# Fitting a minibinder to aminoglycoside 6-adenylyltransferase

A binder for this site on aminoglycoside 6-adenylyltransferase had to cover a broad, largely nonpolar face of helices while accommodating the charged side chains scattered around it. Burying hydrocarbon is favorable, but a polar group stripped of water needs a new partner.

Target sequence: MLYDVIRRELHDMINYYIGTQHGFNLSTGKAGKCFKKYLPAELYAQYCATCSGSDYADIWASIDAMCNLFHTLAVTVAAHFDFTYRQEEEDGIREYLRMVKSNEY

Starting binder, 83 residues: MPNLSPADREVLSRFFRSPRERQEPMVRGFLLIALYIIARESGGEEEEIRRMVEELKGFISPESQELLQALLEAVLEALRRAR

Structures and binding outcomes alike were in silico predictions, not measurements. Each mutant was compared with the parent sequence, the best design up to that point, and its edits were carried forward only if it improved on that parent. All edits were to the binder.

## Glu55→Lys, Leu56→Glu, Ser61→Lys

In the model, these edits appeared to leave the binder far worse at binding. Glu56, in helix 3, put a carboxylate against target Tyr96 where leucine had been. In the following loop, Lys61 touched target Glu88 and Glu89 but lacked serine's hydrogen bonds to Arg86 and Glu89. Either could have been costly; Lys55 made no lasting contact.

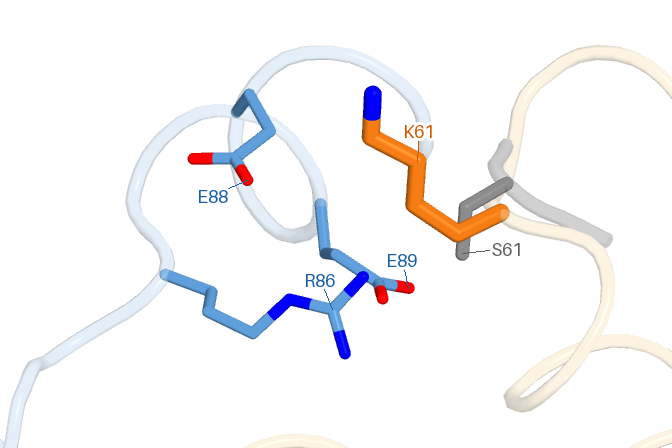
Ser61→Lys beside target Arg86, Glu88 and Glu89, with the old side chain gray, the new one orange and target residues blue. In every panel, a dashed line is a polar contact in that particular model; some don't hold up in repeat predictions, and the text doesn't count them.

## Phe16→Tyr, Pro25→Gly, Phe30→Lys

This change seemed to do little to predicted binding. In helix 2, Lys30 retained target Glu90 and Ile93 but gave up the ring's contacts with Cys67, Phe70, His71 and Arg94. Its positive charge near Glu90 may have compensated. Binder Tyr16 kept its partners, and position 25 remained peripheral.

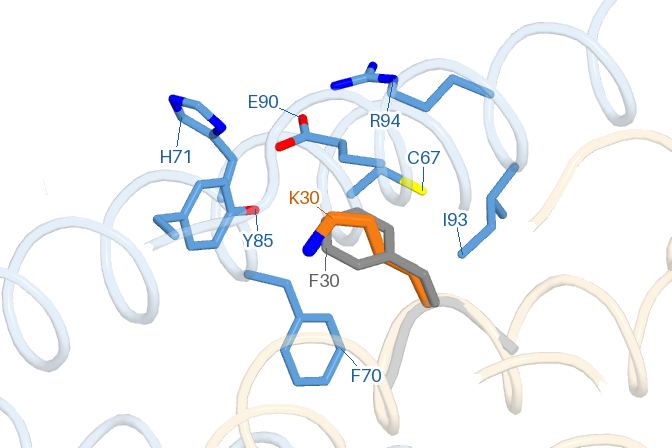
Phe30→Lys among target Cys67, Phe70, Glu90 and Ile93.

## Val11→Asn, Phe16→Leu, Arg22→Ala

Compared with the parent sequence, this mutant was predicted to roughly preserve affinity. Asn11, in helix 1, left target Phe24 and Phe81, while Leu16 moved from target Tyr16 and Phe83 to Phe24. Ala22 lost target Phe83, and binder Asp8 lost its hydrogen bond to target His80. This edge of the interface apparently tolerated rearrangement.

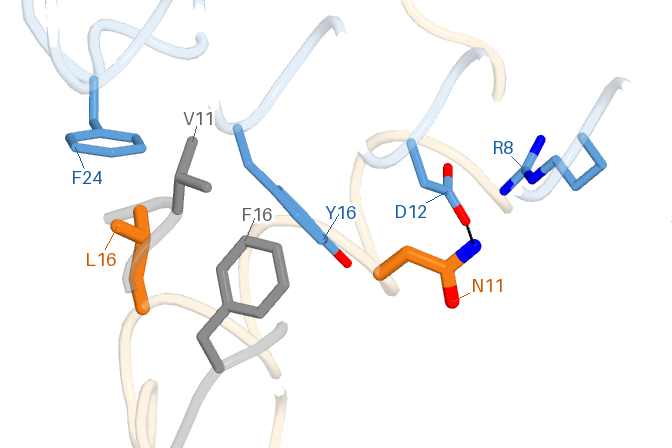
Val11→Asn and Phe16→Leu near target Asp12, Tyr16 and Phe24, with the old binder superimposed on the new pose.

## Arg28→Tyr, Glu41→Asp

The computed verdict on this pair was a probable impairment. Both edits lay in helix 2. Tyr28 still lay against target Glu9 but could not form arginine's salt bridge. The shorter Asp41 lost target Val100 while remaining near the like charge of Glu104, plausibly keeping a repulsion without the offsetting contact.

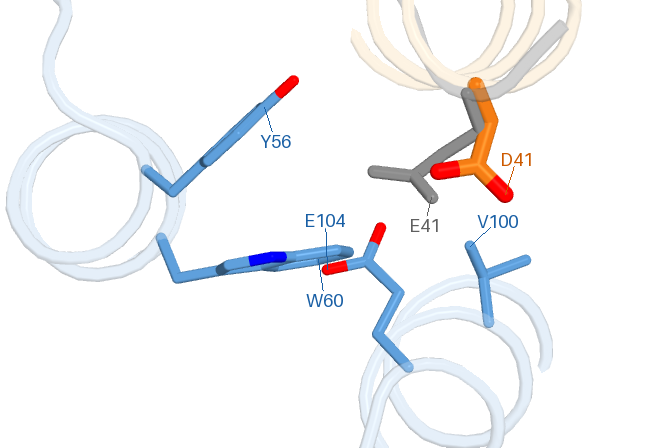
Glu41→Asp near target Trp60, Val100 and Glu104.

## Ile38→Val, Glu55→Met, Leu56→Trp

Against the parent sequence, this mutant came out worse in the prediction. Val38 still met target Tyr96, Trp56 reached both Ile93 and Tyr96, and Met55 found target Tyr105. Elsewhere, binder Ile33 lost target Ile6. The bulky indole may have disturbed the fit, although the contacts offered no firm explanation.

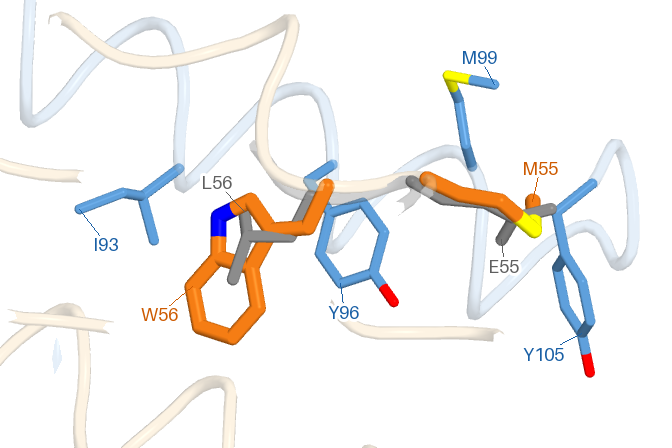
Leu56→Trp and Glu55→Met beside target Ile93, Tyr96 and Tyr105.

## Arg22→Met, Leu56→Arg

These edits produced much looser modelled binding. Met22 added target Val77 and Ala78 to its Phe83 contact, and Arg56 hydrogen-bonded to target Asn103, but binder Met26, Phe30 and Leu32 each lost a partner. As with glutamate earlier, a charge at position 56 may have suited the ring of target Tyr96 poorly.

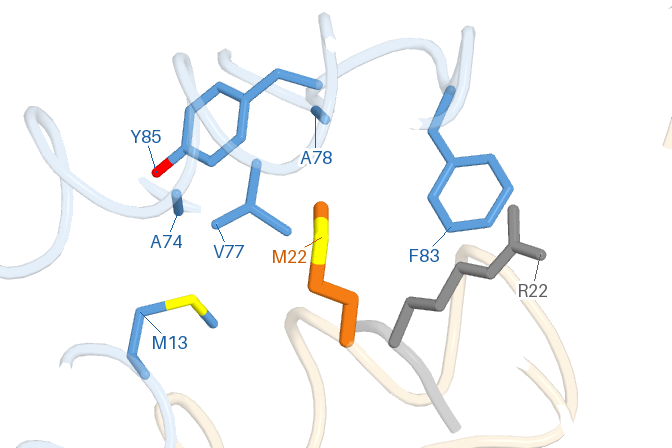
Arg22→Met near target Val77, Ala78 and Phe83, with the old binder superimposed on the new pose.

## Leu31→Val, Ala34→Tyr

In the model, this pair appeared to leave binding far weaker. Val31 largely withdrew from target Ile93, whereas Tyr34 pressed against Ile93, Tyr96 and Leu97, a patch that alanine had at most grazed. The ring may have been too large for that space, or the shorter, β-branched valine may have supported helix 2 poorly.

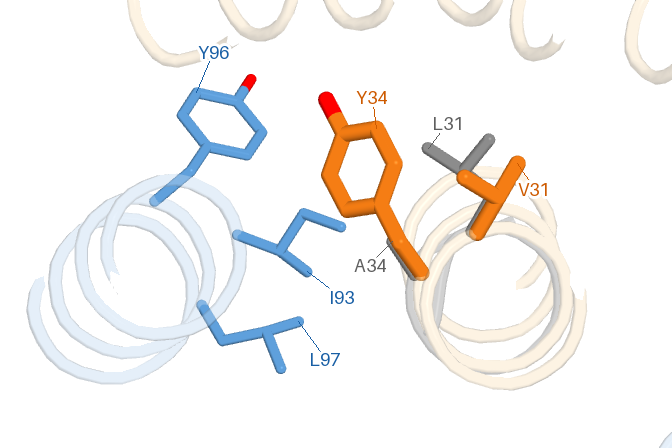
Ala34→Tyr and Leu31→Val facing target Ile93, Tyr96 and Leu97.

## Leu4→Ser, Arg28→His, Phe30→Leu

This change seemed to hurt predicted binding. His28 replaced the salt bridge to target Glu9 with a hydrogen bond, Leu30 lost target Phe70, His71 and Arg94, and Ser4 gave up a marginal contact. Because lysine had been tolerated at position 30, loss of the ring alone was an unconvincing explanation.

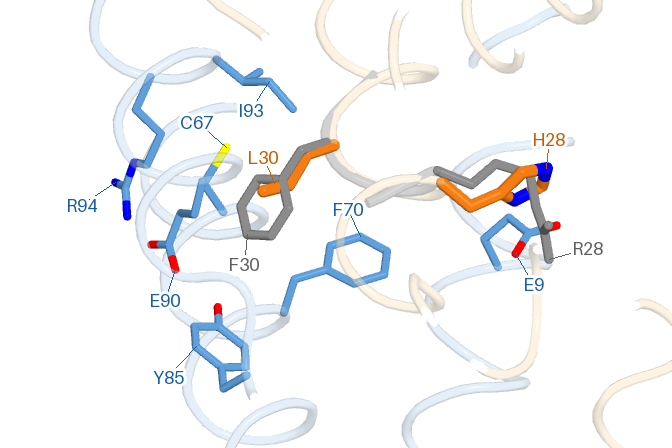
Phe30→Leu and Arg28→His with target Glu9, Cys67, Phe70 and Ile93.

## Pro25→Ala, Tyr36→Phe, Arg40→Ala

These edits were predicted to leave affinity near that of the parent sequence. Phe36 kept tyrosine's contacts with target Leu2, Tyr3, Ile6 and Ile59, suggesting that the hydroxyl was dispensable. Ala40 lost both target Ile59 and a hydrogen bond to the Ser54 backbone, with no evident net cost. Ala25 stayed peripheral.

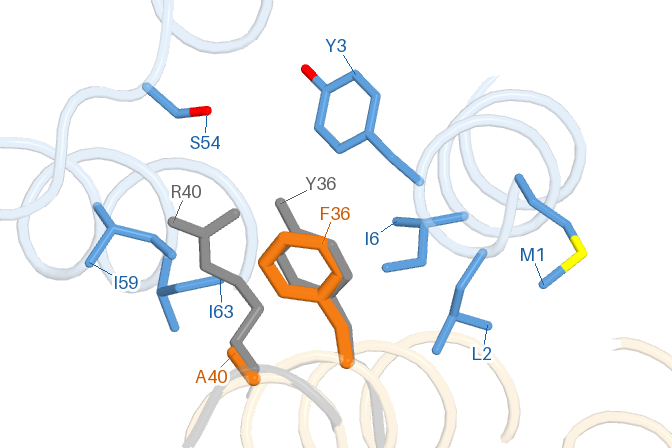
Tyr36→Phe and Arg40→Ala near target Leu2, Tyr3, Ile6, Ser54 and Ile59.

## Pro25→Phe, Arg28→Tyr, Met52→Leu

The computed verdict here was probably no net change. Phe25 reached well beyond proline, to target Met13, Ala74, Val77, Ala78 and Phe83. That gain may have been offset as Tyr28 surrendered the salt bridge to target Glu9 and Leu52 lost target Val100, though it kept its backbone hydrogen bond to Tyr96.

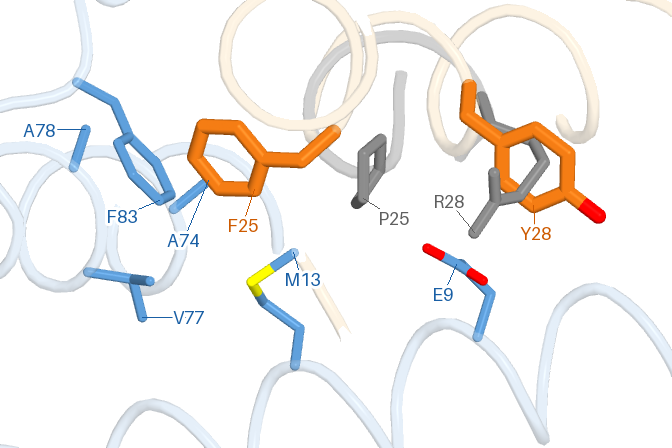
Pro25→Phe and Arg28→Tyr with target Glu9, Met13, Val77 and Phe83.

## Phe30→Tyr, Glu55→Ala, Phe59→His

Against the parent sequence, this mutant came out better in the prediction, and it became the new parent. Tyr30 kept much of the ring's packing and added hydrogen bonds to target Tyr85, Glu90 and the His71 backbone. A hydroxyl with ready partners was a plausible source of the gain, though it was not tested alone. In helix 3, Ala55 stayed marginal and His59 retained target Gly92, Glu95 and Tyr96 but lost Met99.

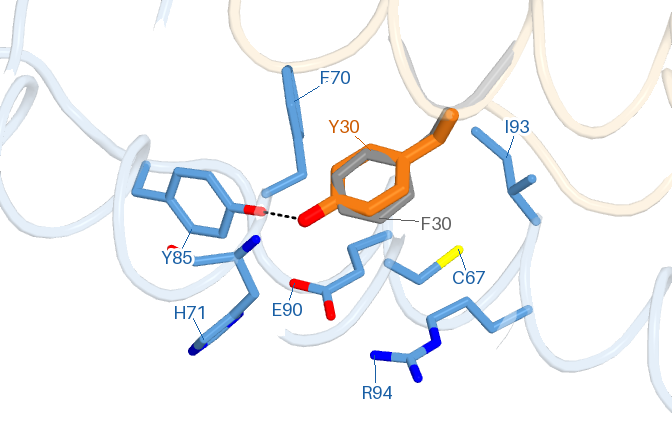
Phe30→Tyr among target Phe70, His71, Tyr85 and Glu90.

## Arg28→His, Glu48→Trp

These edits produced much looser modelled binding than the new parent showed. His28 held only a hydrogen bond to target Glu9, without arginine's packing or salt bridge. Trp48, in helix 3, merely brushed target Tyr105, as glutamate had, so its large surface offered little compensation. Binder Asp8 also lost target His80.

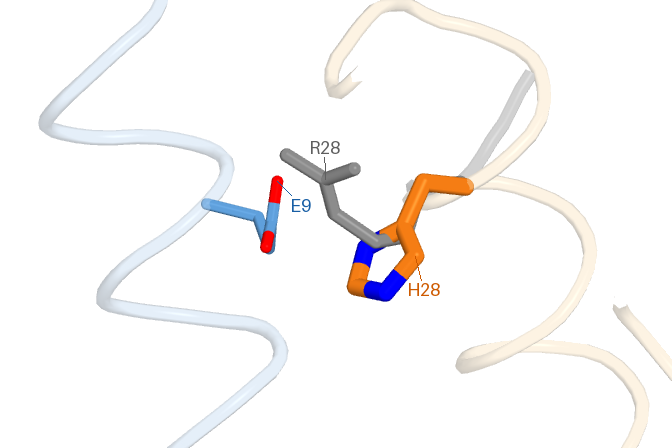
Arg28→His opposite target Glu9.

## Gln23→Asp, Ile38→Val, Glu41→Asp

In the model, these helix 2 edits appeared to leave the binder worse at binding. Asp23 traded a hydrogen bond to the target Thr84 backbone for a salt bridge with Arg86. Val38 kept target Tyr96, but Asp41 scarcely reached Val100. Shortening these side chains may have cost more than the new ion pair supplied.

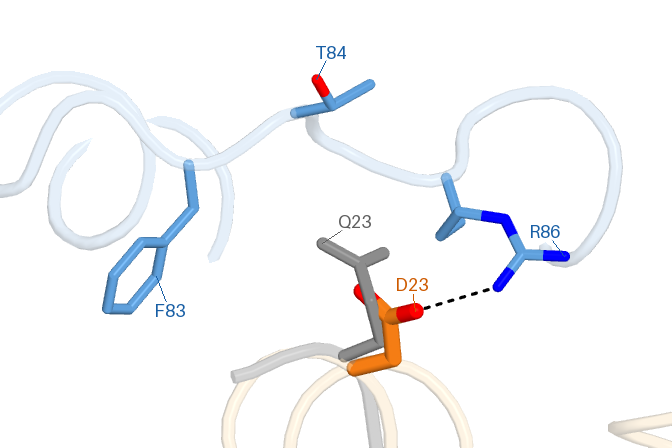
Gln23→Asp beside target Phe83, Thr84 and Arg86.

## Arg28→Glu, Tyr30→Pro

This change seemed to hurt predicted binding severely. Glu28 faced target Glu9 with a like charge, turning attraction into repulsion. Pro30 kept only target Phe70 and Ile93 and lost tyrosine's hydrogen bonds. Lacking a backbone NH, proline may also have distorted helix 2.

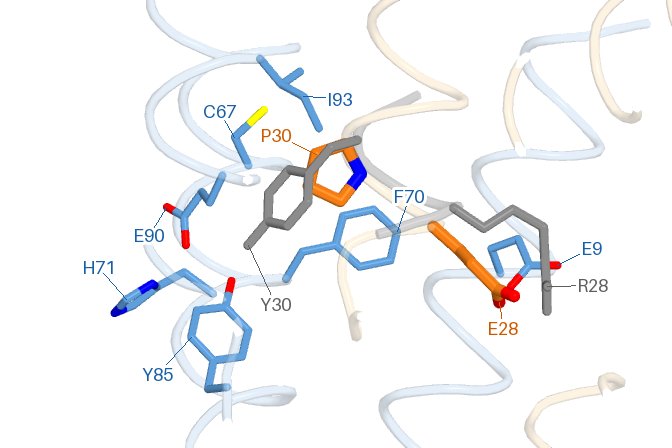
Tyr30→Pro and Arg28→Glu with target Glu9, Phe70, Tyr85 and Glu90.

## Met26→Leu, Ile37→Thr, Leu79→Val

Compared with the parent sequence, this mutant was predicted to reduce affinity sharply. Branched Leu26 lost target Met13 and Val77, which flexible methionine had reached. Thr37 kept target Trp60, Ile63 and Leu97 but brought a hydroxyl into that nonpolar patch, probably at a desolvation cost. Position 79, in helix 4, stayed clear of the target.

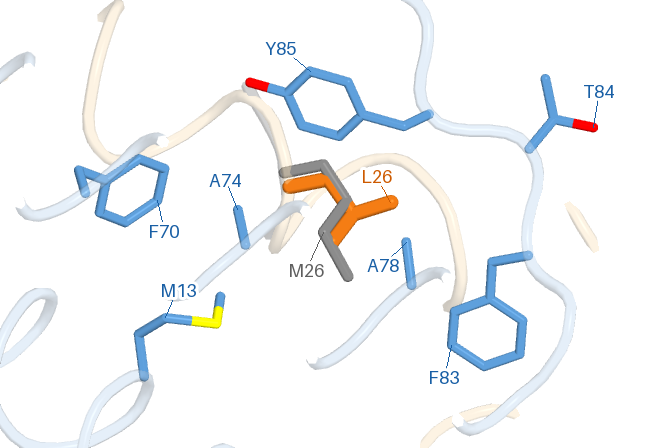
Met26→Leu among target Met13, Ala74, Ala78, Phe83 and Tyr85.

## Met1→Phe, Phe16→Tyr

The computed verdict on these loop edits was a probable, large impairment. Phe1 lost methionine's contact with target Asp82, and binder Tyr16 no longer rested on target Tyr16 and Phe83. The same tyrosine had kept those contacts in an earlier, neutral mutant, so the hydroxyl alone did not explain the decline.

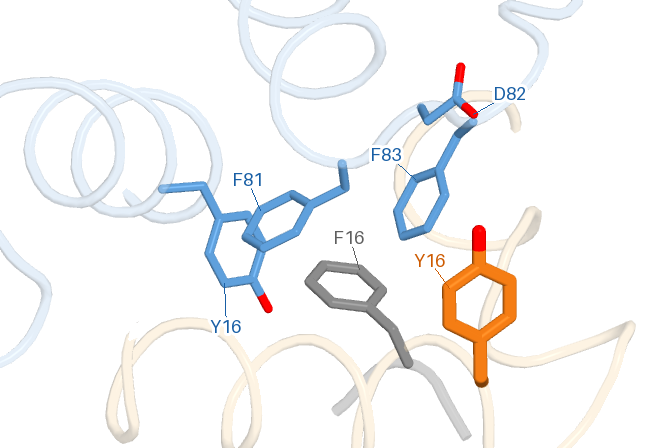
Binder Phe16→Tyr near target Tyr16, Phe81 and Phe83.

## Gly29→Leu, Tyr36→Phe

Against the parent sequence, this mutant came out better in the prediction, and both edits were carried forward. Leu29 lay against target Glu9, Leu10 and Phe70, filling space that glycine had left open; leucine also favors a helix more than glycine does. Phe36 kept the same partners and had appeared in a neutral mutant, making Leu29 the likelier contributor, though this was not isolated. Binder Tyr30 lost its hydrogen bond to the target His71 backbone.

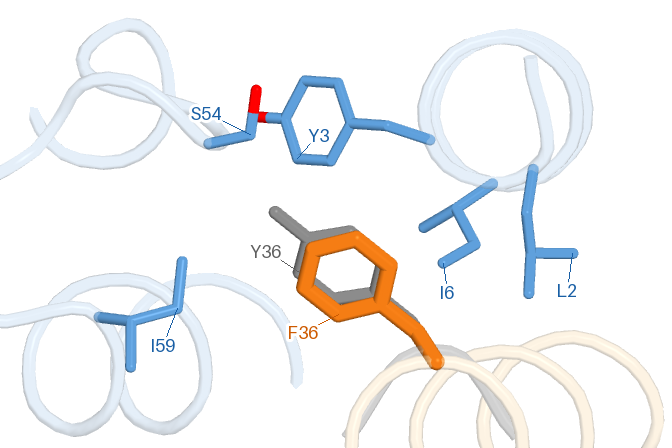
Tyr36→Phe against target Leu2, Tyr3, Ile6 and Ile59.

## Phe15→Asn, Ala55→Gly, His59→Phe

These edits produced modelled binding about equivalent to that of the updated parent. Asn15, in helix 1, gained a hydrogen bond to target Tyr16, Phe59 recovered target Met99, and Gly55 remained marginal. Tolerance of the return to phenylalanine suggested that His59 had contributed little to the earlier gain.

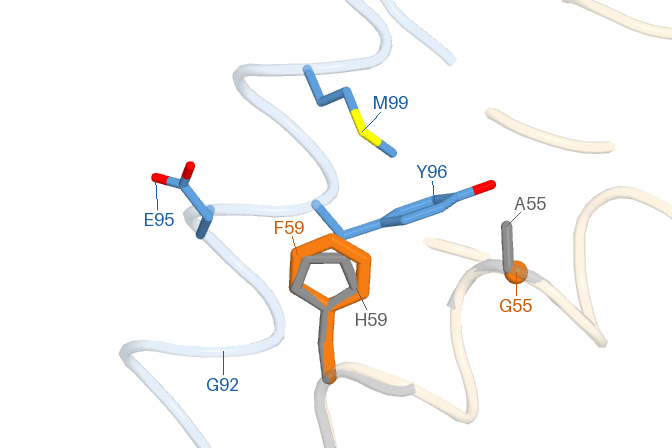
His59→Phe and Ala55→Gly beside target Gly92, Glu95, Tyr96 and Met99.

## Asp8→Leu, Leu31→Pro

In the model, this pair appeared to leave the binder far worse at binding. Leu8 lost aspartate's packing on target Phe24, His80 and Phe81 and its hydrogen bond to His80. Pro31 hardly reached target Ile93. Because that hydrogen bond had also vanished in a neutral mutant, a proline within helix 2 was the stronger suspect.

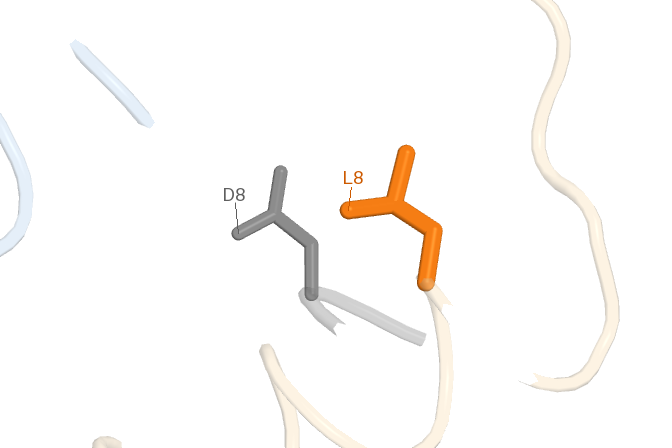
Asp8→Leu, with the old binder superimposed on the new pose and no target residue close enough to draw.

## What the target asked of a binder

The best design carried Gly29→Leu, Phe30→Tyr, Tyr36→Phe, Glu55→Ala and Phe59→His. It was predicted to bind far better than the starting binder, with a confidently modelled interface.

Final sequence: MPNLSPADREVLSRFFRSPRERQEPMVRLYLLIALFIIARESGGEEEEIRRMVEALKGHISPESQELLQALLEAVLEALRRAR

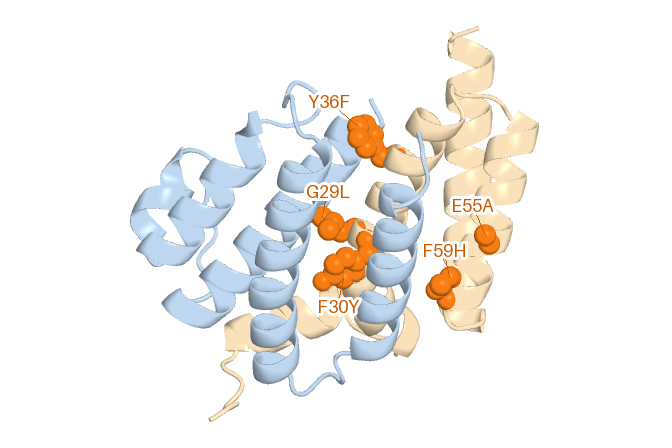
The final complex, with the target pale blue, the binder pale orange and side chains that differ from the start as orange spheres.

Since edits came in groups, preferences at single positions remained inferences. The predictions favored an unbroken helix 2 with a nonpolar face: binder Met26 on target Met13 and Ala74, Leu29 on Leu10 and Phe70, Leu31 on Ile93, Ile33 on Ile6 and Ile63, an aromatic ring at 36 on Leu2 and Tyr3, and Ile37 on Trp60 and Leu97. From helix 3, they favored Leu56 against target Tyr96.

Polar groups were favored where partners awaited them: binder Tyr30 with target Tyr85 and Glu90, Arg28 with Glu9, and Ser61 with Glu89. Binder positions 11, 22, 25, 40 and 59 appeared more forgiving.

The predictions argued against proline at binder positions 30 and 31, an acid facing target Glu9, charge or extra bulk at binder position 56, a large ring at 34, a polar residue at 37 and a shortened side chain at 41. Added contacts alone did not ensure better predicted binding; the favored side chains matched both the size and the polarity of their sites.